# Editing a nanobody against a MarR family regulator

The target is a putative MarR family transcriptional regulator from Chloroflexota.

Target sequence: MNASNQTCAQTILDTVPIIIQAIRVEMRRERMHDLSVPQFRTLAYIARHPGCSLSDVAEFIGLTLPSMSVLINGLVVQGLVLRQTSLIDRRRITLTLTEAGSDVYQRARQGTIAWLQRLLEPLSEEERQTIVRAMELLRPIFVAEMLEQKSESVEKESTRT

Starting nanobody, numbered sequentially along the chain: QVQLQESGGGLVQPGGSLRLSCAASGFIFDDDFLNWVRQAPGEGREWVSSISLNGGNTYYADSVKGRFTIARDNVKNTLYLLMDSLKSDDTAVYYCARSPYLARDYERLFESWGQGTQVTVSS

Co-folded model of the target and the binder:
């Protein structure tokens, strides 16, 4: 009996792109802190993983290391991110948010949340809780998938050498 | 840095009850999960229960559903596991752990482990 599994998969495929596009349009329209979507996602990742490496962020965002380095340089120039070279691993760059970077991120995040809250207001509390539970179930599935792909890529790189 | 400290373990007879506590200190994000994971002697780690900090949703492994209750006190920054109808199969070291996602069987997603507290169920 795969009908519920198929329906779930179809619903994800049909719905998620609409949600992503709506959020992107709203963030661009609001211009809360003059951040691009990739810049916002970068600040969000660093806020959650202070001291992360440049490669960690690049993998999360889906950018090449050179492209990620350019983006990070811009954020450093704006005073939003602090970049340091690790003394233990000379090739490792560690990233943290400055106080200003944290403030910019939090204000942009709160503005987007407020907009989402307005869209969700007509729903019942039970309906909103259903959505939260659905998102909590989905996130680890795709995070685990991304981690498997990372491990597989590392193994392929090693065997090619 | 998040630090977690479990307590409340002990020896109990089958059918008995225990309440485990996990004191949390340090910064925890609103969208994190707090988790109970156990390890029986000679076994791998087994996910037991999770609670989302944002929204308060609770999740349980099938083996404990209906018998265990996860709860959180945000004021005290304390996680609880209320264990009822205990069985010998529940004998294990119980750990609390933080994760950014509902980790369940994805052990790599658990971060910031506590030291564990021993629960022994025997007659």
């Amino acid at each position: 009996m795969n009908a519920s599994n198929q329906t779930c998969a179809q619903t994800i495929l049909d719905t998620v792109p609409i949600i992503i596009q709506a959020i992107r349009v709203e963030m661009r329209r609001e211009r809360m802190h003059d951040l691009s979507v990739p810049q916002f996602r970068t600040l969000a990742y660093i806020a959650r993983h202070p001291g992360c490496s440049l490669s960690d962020v690049a993998e999360f965002i889906g950018l090449t290391l050179p492209s990620m380095s350019v983006l990070i340089n811009g954020l450093v120039v704006q005073g939003l991110v602090l970049r340091q070279t690790s003394l233990i691993d000379r090739r490792r760059i560690t990233l943290t948010l400055t106080e200003a970077g944290s403030d910019v991120y939090q204000r942009a995040r709160q503005g987007t949340i407020a907009w989402l809250q307005r869209l969700l207001e007509p729903l019942s509390e039970e309906e909103r809780q259903t959505i939260v539970r659905a998102m909590e179930l989905l996130r680890p599935i795709f995070v685990a998938e991304m981690l498997e792909q990372k491990s597989e890529s590392v193994e392929k790189e090693s065997t090619r050498t | 840095q998040v630090q977690l400290q479990e307590s409340g373990g002990g020896l109990v007879q089958p059918g008995g009850s225990l309440r485990l506590s996990c004191a949390a200190s340090g910064f925890i994000f609103d969208d994190d999960f707090l988790n109970w994971v156990r390890q029986a002697p000679g076994e791998g780690r087994e996910w037991v229960s999770s609670i989302s900090l944002n929204g308060g949703n609770t999740y349980y492994a099938d083996s404990v559903k209906g018998r265990f209750t996860i709860a959180r006190d945000n004021v005290k920054n304390t996680l609880y596991l209320l264990m009822d109808s205990l069985k010998s199969d529940d004998t294990a070291v119980y750990y609390c752990a933080r994760s950014p996602y509902l980790a369940r069987d994805y052990e790599r997603l658990f971060e910031s482990w506590g030291q564990g507290t021993q629960v022994t169920v025997s007659s």

Every structure and binding effect here is a computed prediction, not a measurement.

## Step 1: Y101F

Does Y101F hurt the nanobody's binding?

Prediction: Yes, it hurts binding. Tyr101, in the binder's CDR3 loop, rests against target Arg139, Pro140 and Val143. Phenylalanine keeps the ring, yet the variant cannot be placed reliably on the target. The missing hydroxyl seems to matter, though the contacts do not show why. The starting design remains the baseline.

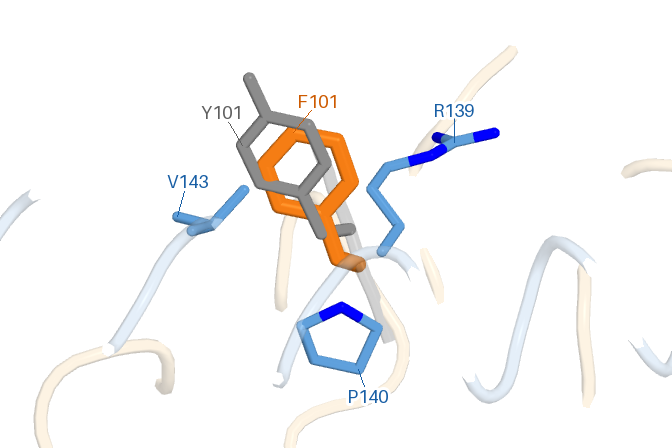
Y101F, with the old side chain in gray, the new one in orange, and target Arg139, Pro140 and Val143 in blue. Throughout, dashed lines are the polar contacts of just the one model drawn; the text counts only contacts that most of the models share.

## Step 2: F33Y

Is the F33Y variant likely to gain or lose affinity for the target?

Prediction: Likely to lose a great deal. Phe33 in CDR1 lies against target Glu136, and with tyrosine the binding arrangement becomes uncertain. Binder Ser52, Asn57 and Tyr59 already hydrogen-bond to that glutamate, so there may be no room for another hydroxyl.

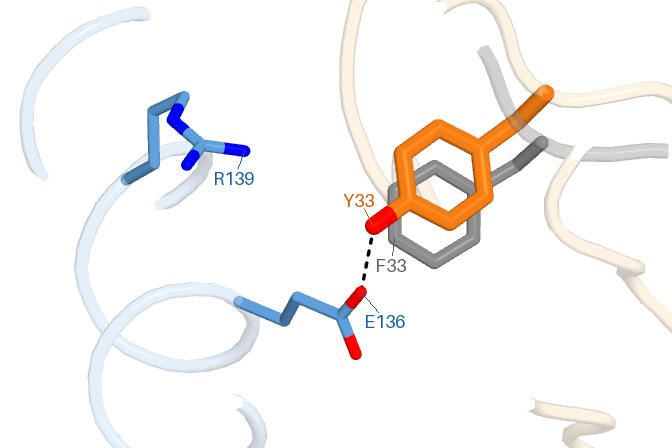
F33Y beside target Glu136 and Arg139.

## Step 3: D31S

Is this binder improved by D31S?

Prediction: It appears not; binding worsens. Asp31 in CDR1 forms a salt bridge with target Arg48, whereas the serine variant yields no dependable complex. Serine is polar but neutral, so the lost charge pairing is the likely cost.

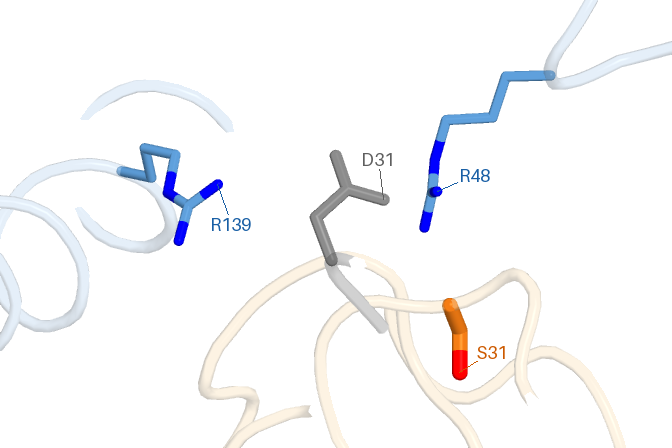
D31S laid onto the baseline's pose, with target Arg48 and Arg139.

## Step 4: S99D

Does S99D weaken binding?

Prediction: Yes, severely. Ser99 in CDR3 has no lasting contact with the target, and the aspartate variant's placement is unresolved, so contacts do not explain the loss. A charge here might disturb the loop's own shape.

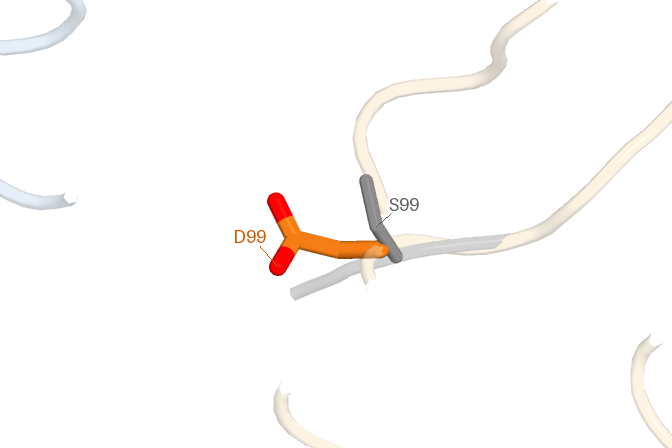
S99D laid onto the baseline's pose, with no target residue near enough to draw.

## Step 5: F29D

Should the F29D variant gain or lose affinity?

Prediction: Likely neither; affinity probably holds. Phe29 in CDR1 leans on target Arg48, while aspartate makes no consistent target contact. Elsewhere, binder Arg108 gains a hydrogen bond to the backbone of target Leu147, and binder Arg98 no longer sits near the like-charged Arg48. These shifts may offset the lost packing. The baseline keeps Phe29.

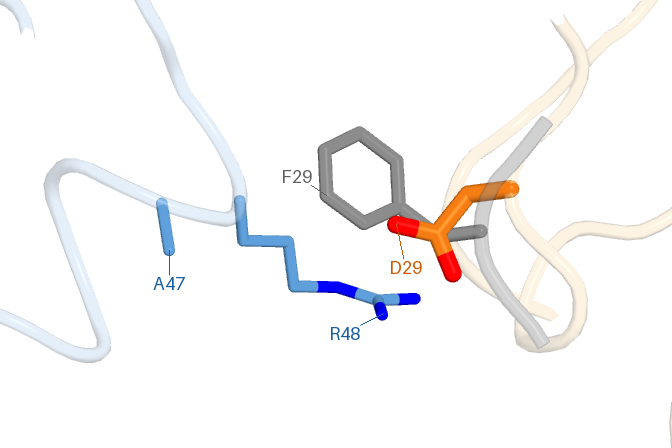
F29D with target Ala47 and Arg48.

## Step 6: L102R

Does L102R make a better binder?

Prediction: It appears not; binding worsens sharply. Leu102 in CDR3 only grazes target Glu136, Leu137 and Pro140. Arginine could in principle pair with the glutamate, but no convincing complex emerges. A long, charged side chain probably fits poorly in this partly nonpolar spot.

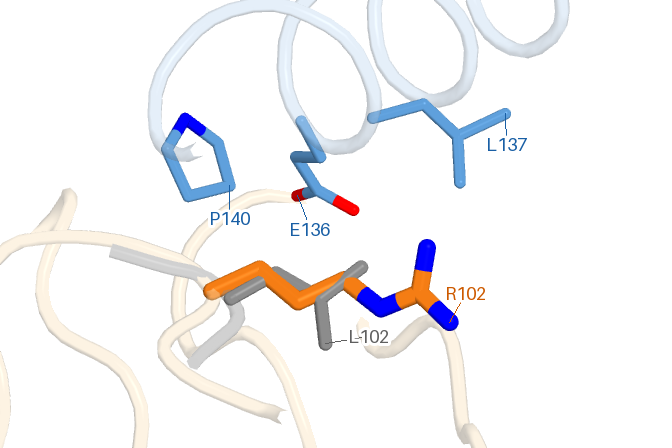
L102R near target Glu136, Leu137 and Pro140.

## Step 7: N57Y

Does N57Y hurt binding?

Prediction: Yes, badly. Asn57 in CDR2 hydrogen-bonds to target Arg133 and Glu136, and tyrosine leaves the binder's position in doubt. A compact amide can both donate and accept hydrogen bonds, an arrangement that a bulky ring probably cannot reproduce against this helix.

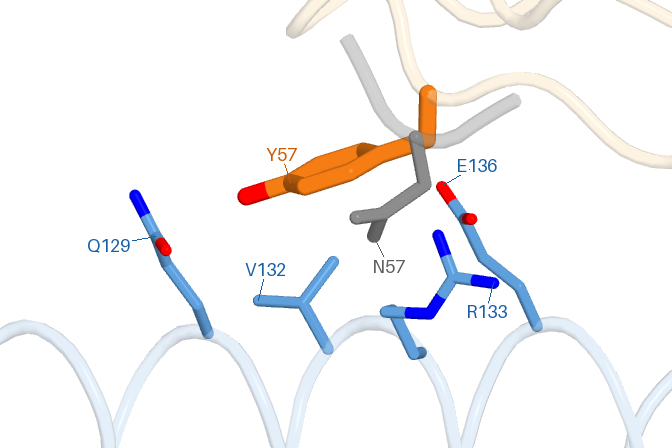
N57Y with target Gln129, Val132, Arg133 and Glu136.

## Step 8: P100E

Is P100E likely to raise or lower affinity?

Prediction: Likely to raise it. Pro100 in CDR3 only brushes target Arg48. Glutamate lies along that arginine, forms a salt bridge with it and hydrogen-bonds to target His49. The gain plausibly comes from a carboxylate with the reach to engage both. P100E joins the baseline.

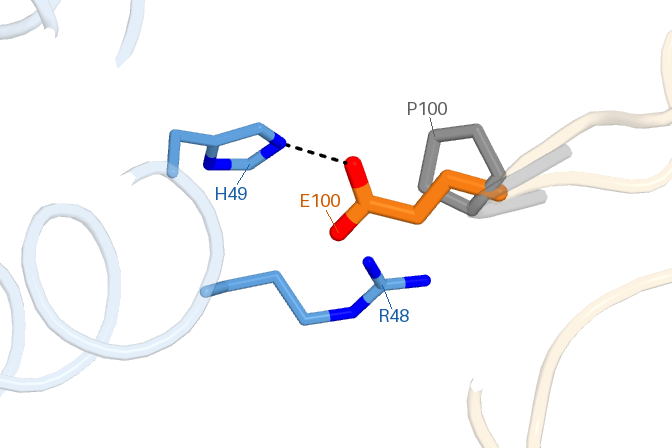
P100E beside target Arg48 and His49.

## Step 9: T58V

Is the binder improved by T58V?

Prediction: It appears so. Threonine and valine at this CDR2 position both make only glancing contact with target Arg133, so the contacts leave the gain unexplained. Replacing a hydroxyl with a methyl group may suit the nanobody's local fold. The baseline now carries P100E/T58V.

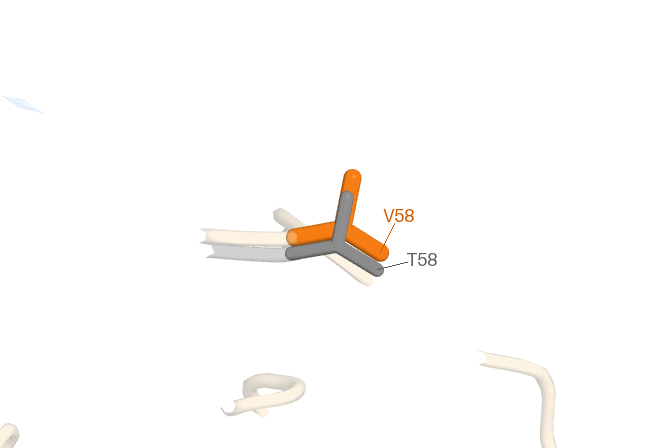
T58V, with no target residue close enough to show.

## Step 10: D31T

Does D31T harm binding?

Prediction: Yes, it does. Binder Asp31 pairs with target Arg48, while threonine keeps no regular contact with the target. As with serine, a neutral hydroxyl seems a poor substitute for the negative charge.

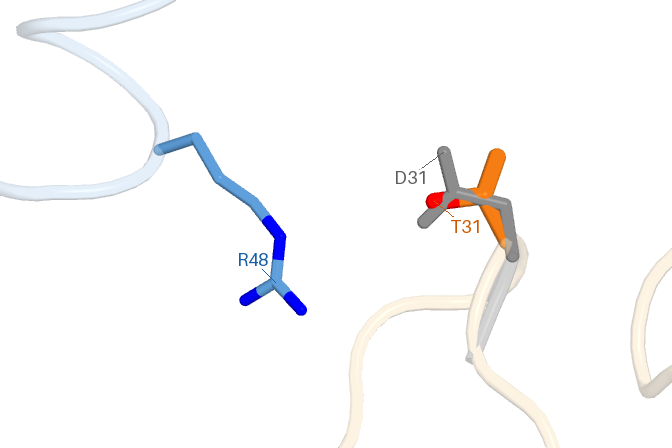
D31T with target Arg48.

## Step 11: F29E

Is the F29E variant likely to gain or lose affinity?

Prediction: Likely to lose much of it. Glutamate sits against target Arg48, as binder Phe29 does, but forms no salt bridge. That alone does not explain why it fares so much worse than aspartate. The baseline has since acquired Glu100, so one more acid may crowd negative charge around Arg48.

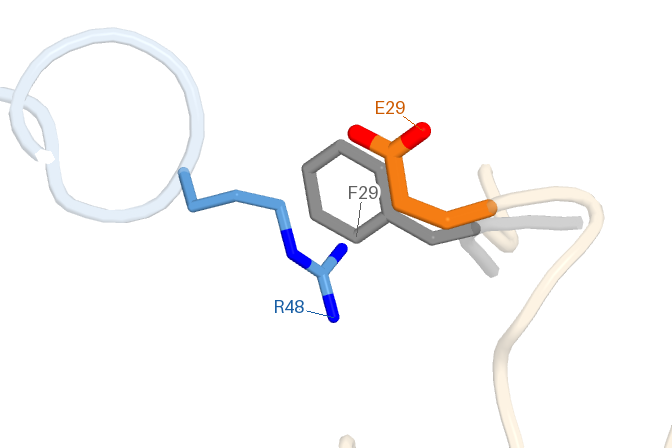
F29E next to target Arg48.

## Step 12: D32R

Does D32R improve the nanobody?

Prediction: It appears not; binding is far weaker. Asp32 in CDR1 makes a salt bridge with target Arg48, and the arginine variant has no trustworthy bound structure. Reversing the charge presumably turns attraction into repulsion.

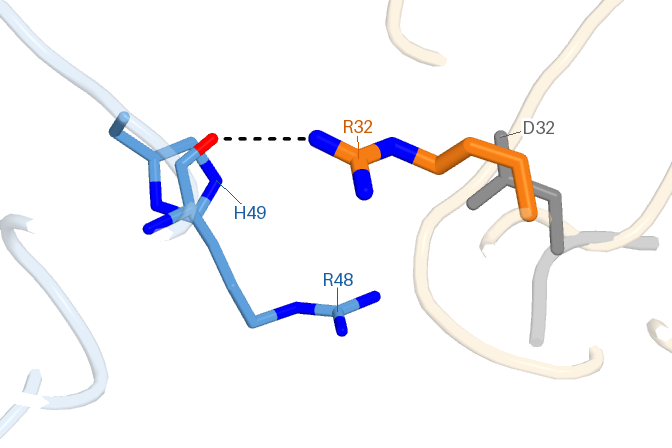
D32R with target Arg48 and His49.

## Step 13: F33S

Does F33S hurt binding?

Prediction: Yes, greatly. Binder Phe33 presses against target Glu136, and with serine it is unclear how the proteins would meet. So small a side chain probably leaves a gap where the ring sits.

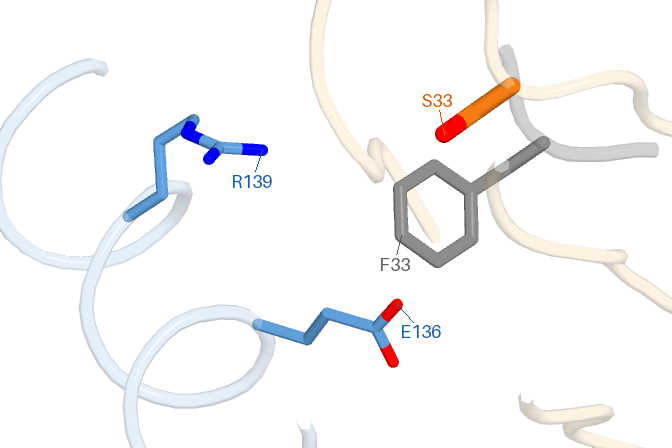
F33S with target Glu136 and Arg139.

## Step 14: G55S

Should affinity rise or fall with G55S?

Prediction: It is likely to rise. In the current baseline, Gly55 of CDR2 only skims target Gln129. Serine adds a hydrogen bond to target Glu136, and its hydroxyl seems small enough to join the other donors without crowding them. The baseline becomes P100E/T58V/G55S.

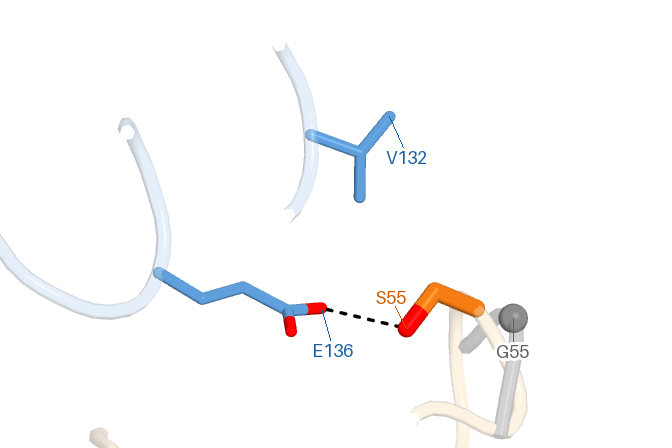
G55S beside target Val132 and Glu136.

## Step 15: D32F

Is this binder improved by D32F?

Prediction: It appears not; binding drops steeply. The salt bridge from binder Asp32 to target Arg48 disappears, and phenylalanine finds no steady partner on the target. Binder Phe29 and Asp31 also lose their hold on Arg48, which suggests that Asp32 helps position this whole stretch of CDR1.

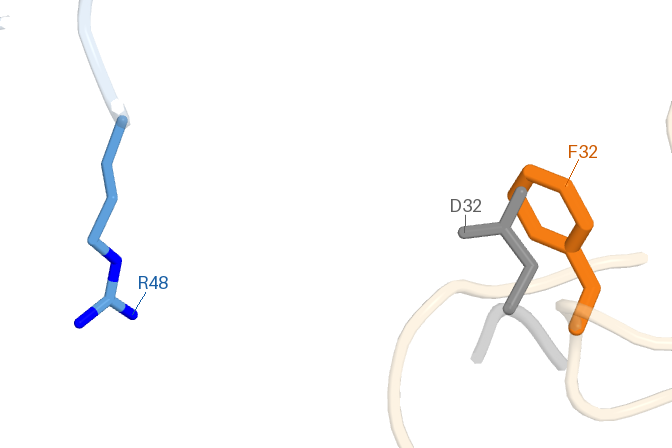
D32F with target Arg48.

## Step 16: F33H

Does F33H weaken binding?

Prediction: Yes, by a wide margin. Histidine fails to keep the contact that binder Phe33 makes with target Glu136. A new salt bridge between binder Glu111 and target Arg48 does not make up the loss. Together with tyrosine and serine, this points to a need for a nonpolar ring of phenylalanine's size.

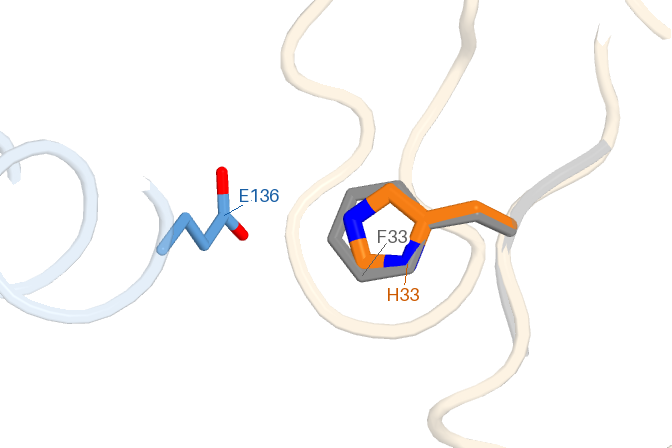
F33H with target Glu136.

## Step 17: Y101W

Is the Y101W variant likely to gain or lose affinity?

Prediction: Likely to lose affinity. Tryptophan covers target Arg139, Pro140 and Val143 just as binder Tyr101 does, so the contacts offer no clear cause. Since phenylalanine also does worse, the site may prefer tyrosine's particular combination of shape and hydroxyl.

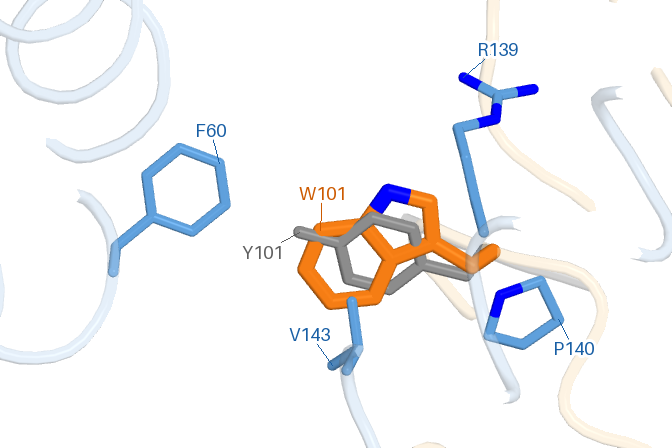
Y101W with target Phe60, Arg139, Pro140 and Val143.

## Step 18: R108E

Does R108E make a better binder?

Prediction: It appears not; binding worsens. In the baseline, Arg108 of CDR3 lies against target Leu147 and forms a salt bridge with target Glu148. Glutamate makes only faint contact with target Ala144 and Leu147, and is probably repelled by Glu148. Arg108 stays.

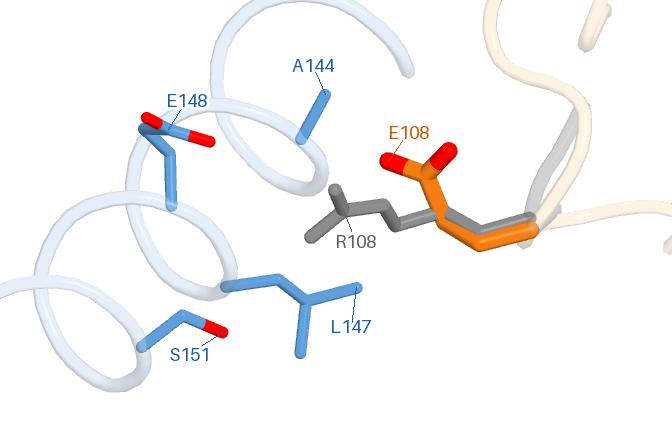
R108E with target Ala144, Leu147, Glu148 and Ser151.

## The final design

The best design carries G55S/T58V/P100E. It is predicted to bind far better than the start, and its interface is modelled with confidence.

Final sequence: QVQLQESGGGLVQPGGSLRLSCAASGFIFDDDFLNWVRQAPGEGREWVSSISLNSGNVYYADSVKGRFTIARDNVKNTLYLLMDSLKSDDTAVYYCARSEYLARDYERLFESWGQGTQVTVSS

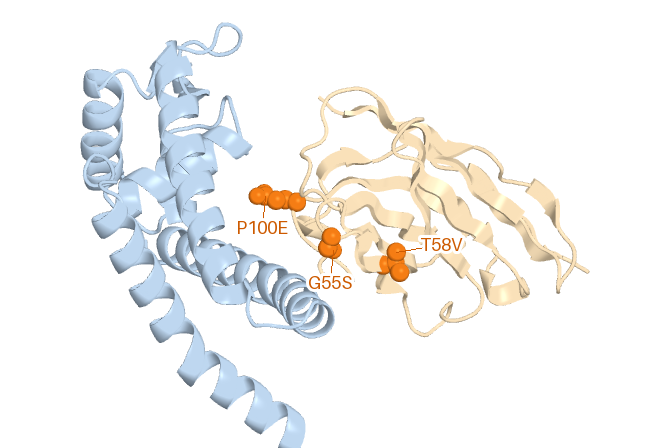
The whole final complex, with the target in pale blue, the binder in pale orange and the side chains changed by G55S/T58V/P100E as orange spheres.

## What does this target want from a binder?

The predictions favor acidic side chains around target Arg48. Binder Asp31, Asp32 and Glu100 all form salt bridges with it, and Glu100 also reaches target His49. Binder Phe29 adds packing, and neither acid tried in its place helps.

Around target Glu136, they favor hydrogen-bond donors from binder Ser52, Ser55, Asn57 and Tyr59, with Phe33 packed alongside. Valine is preferred to threonine at binder position 58, for no evident reason at the interface.

Along the target's helical surface from Arg139 to Glu148, binder Tyr101, Tyr106 and Leu109 supply packing, though only the first was varied. Binder Arg108 provides a positive partner for target Glu148.

On the binder, the predictions argue against removing the negative charge at 31 or 32, making 33 smaller or more polar, putting a bulky ring at 57 and exchanging Tyr101 for another aromatic. They also disfavor glutamate at 29 or 108, aspartate at 99 and arginine at 102.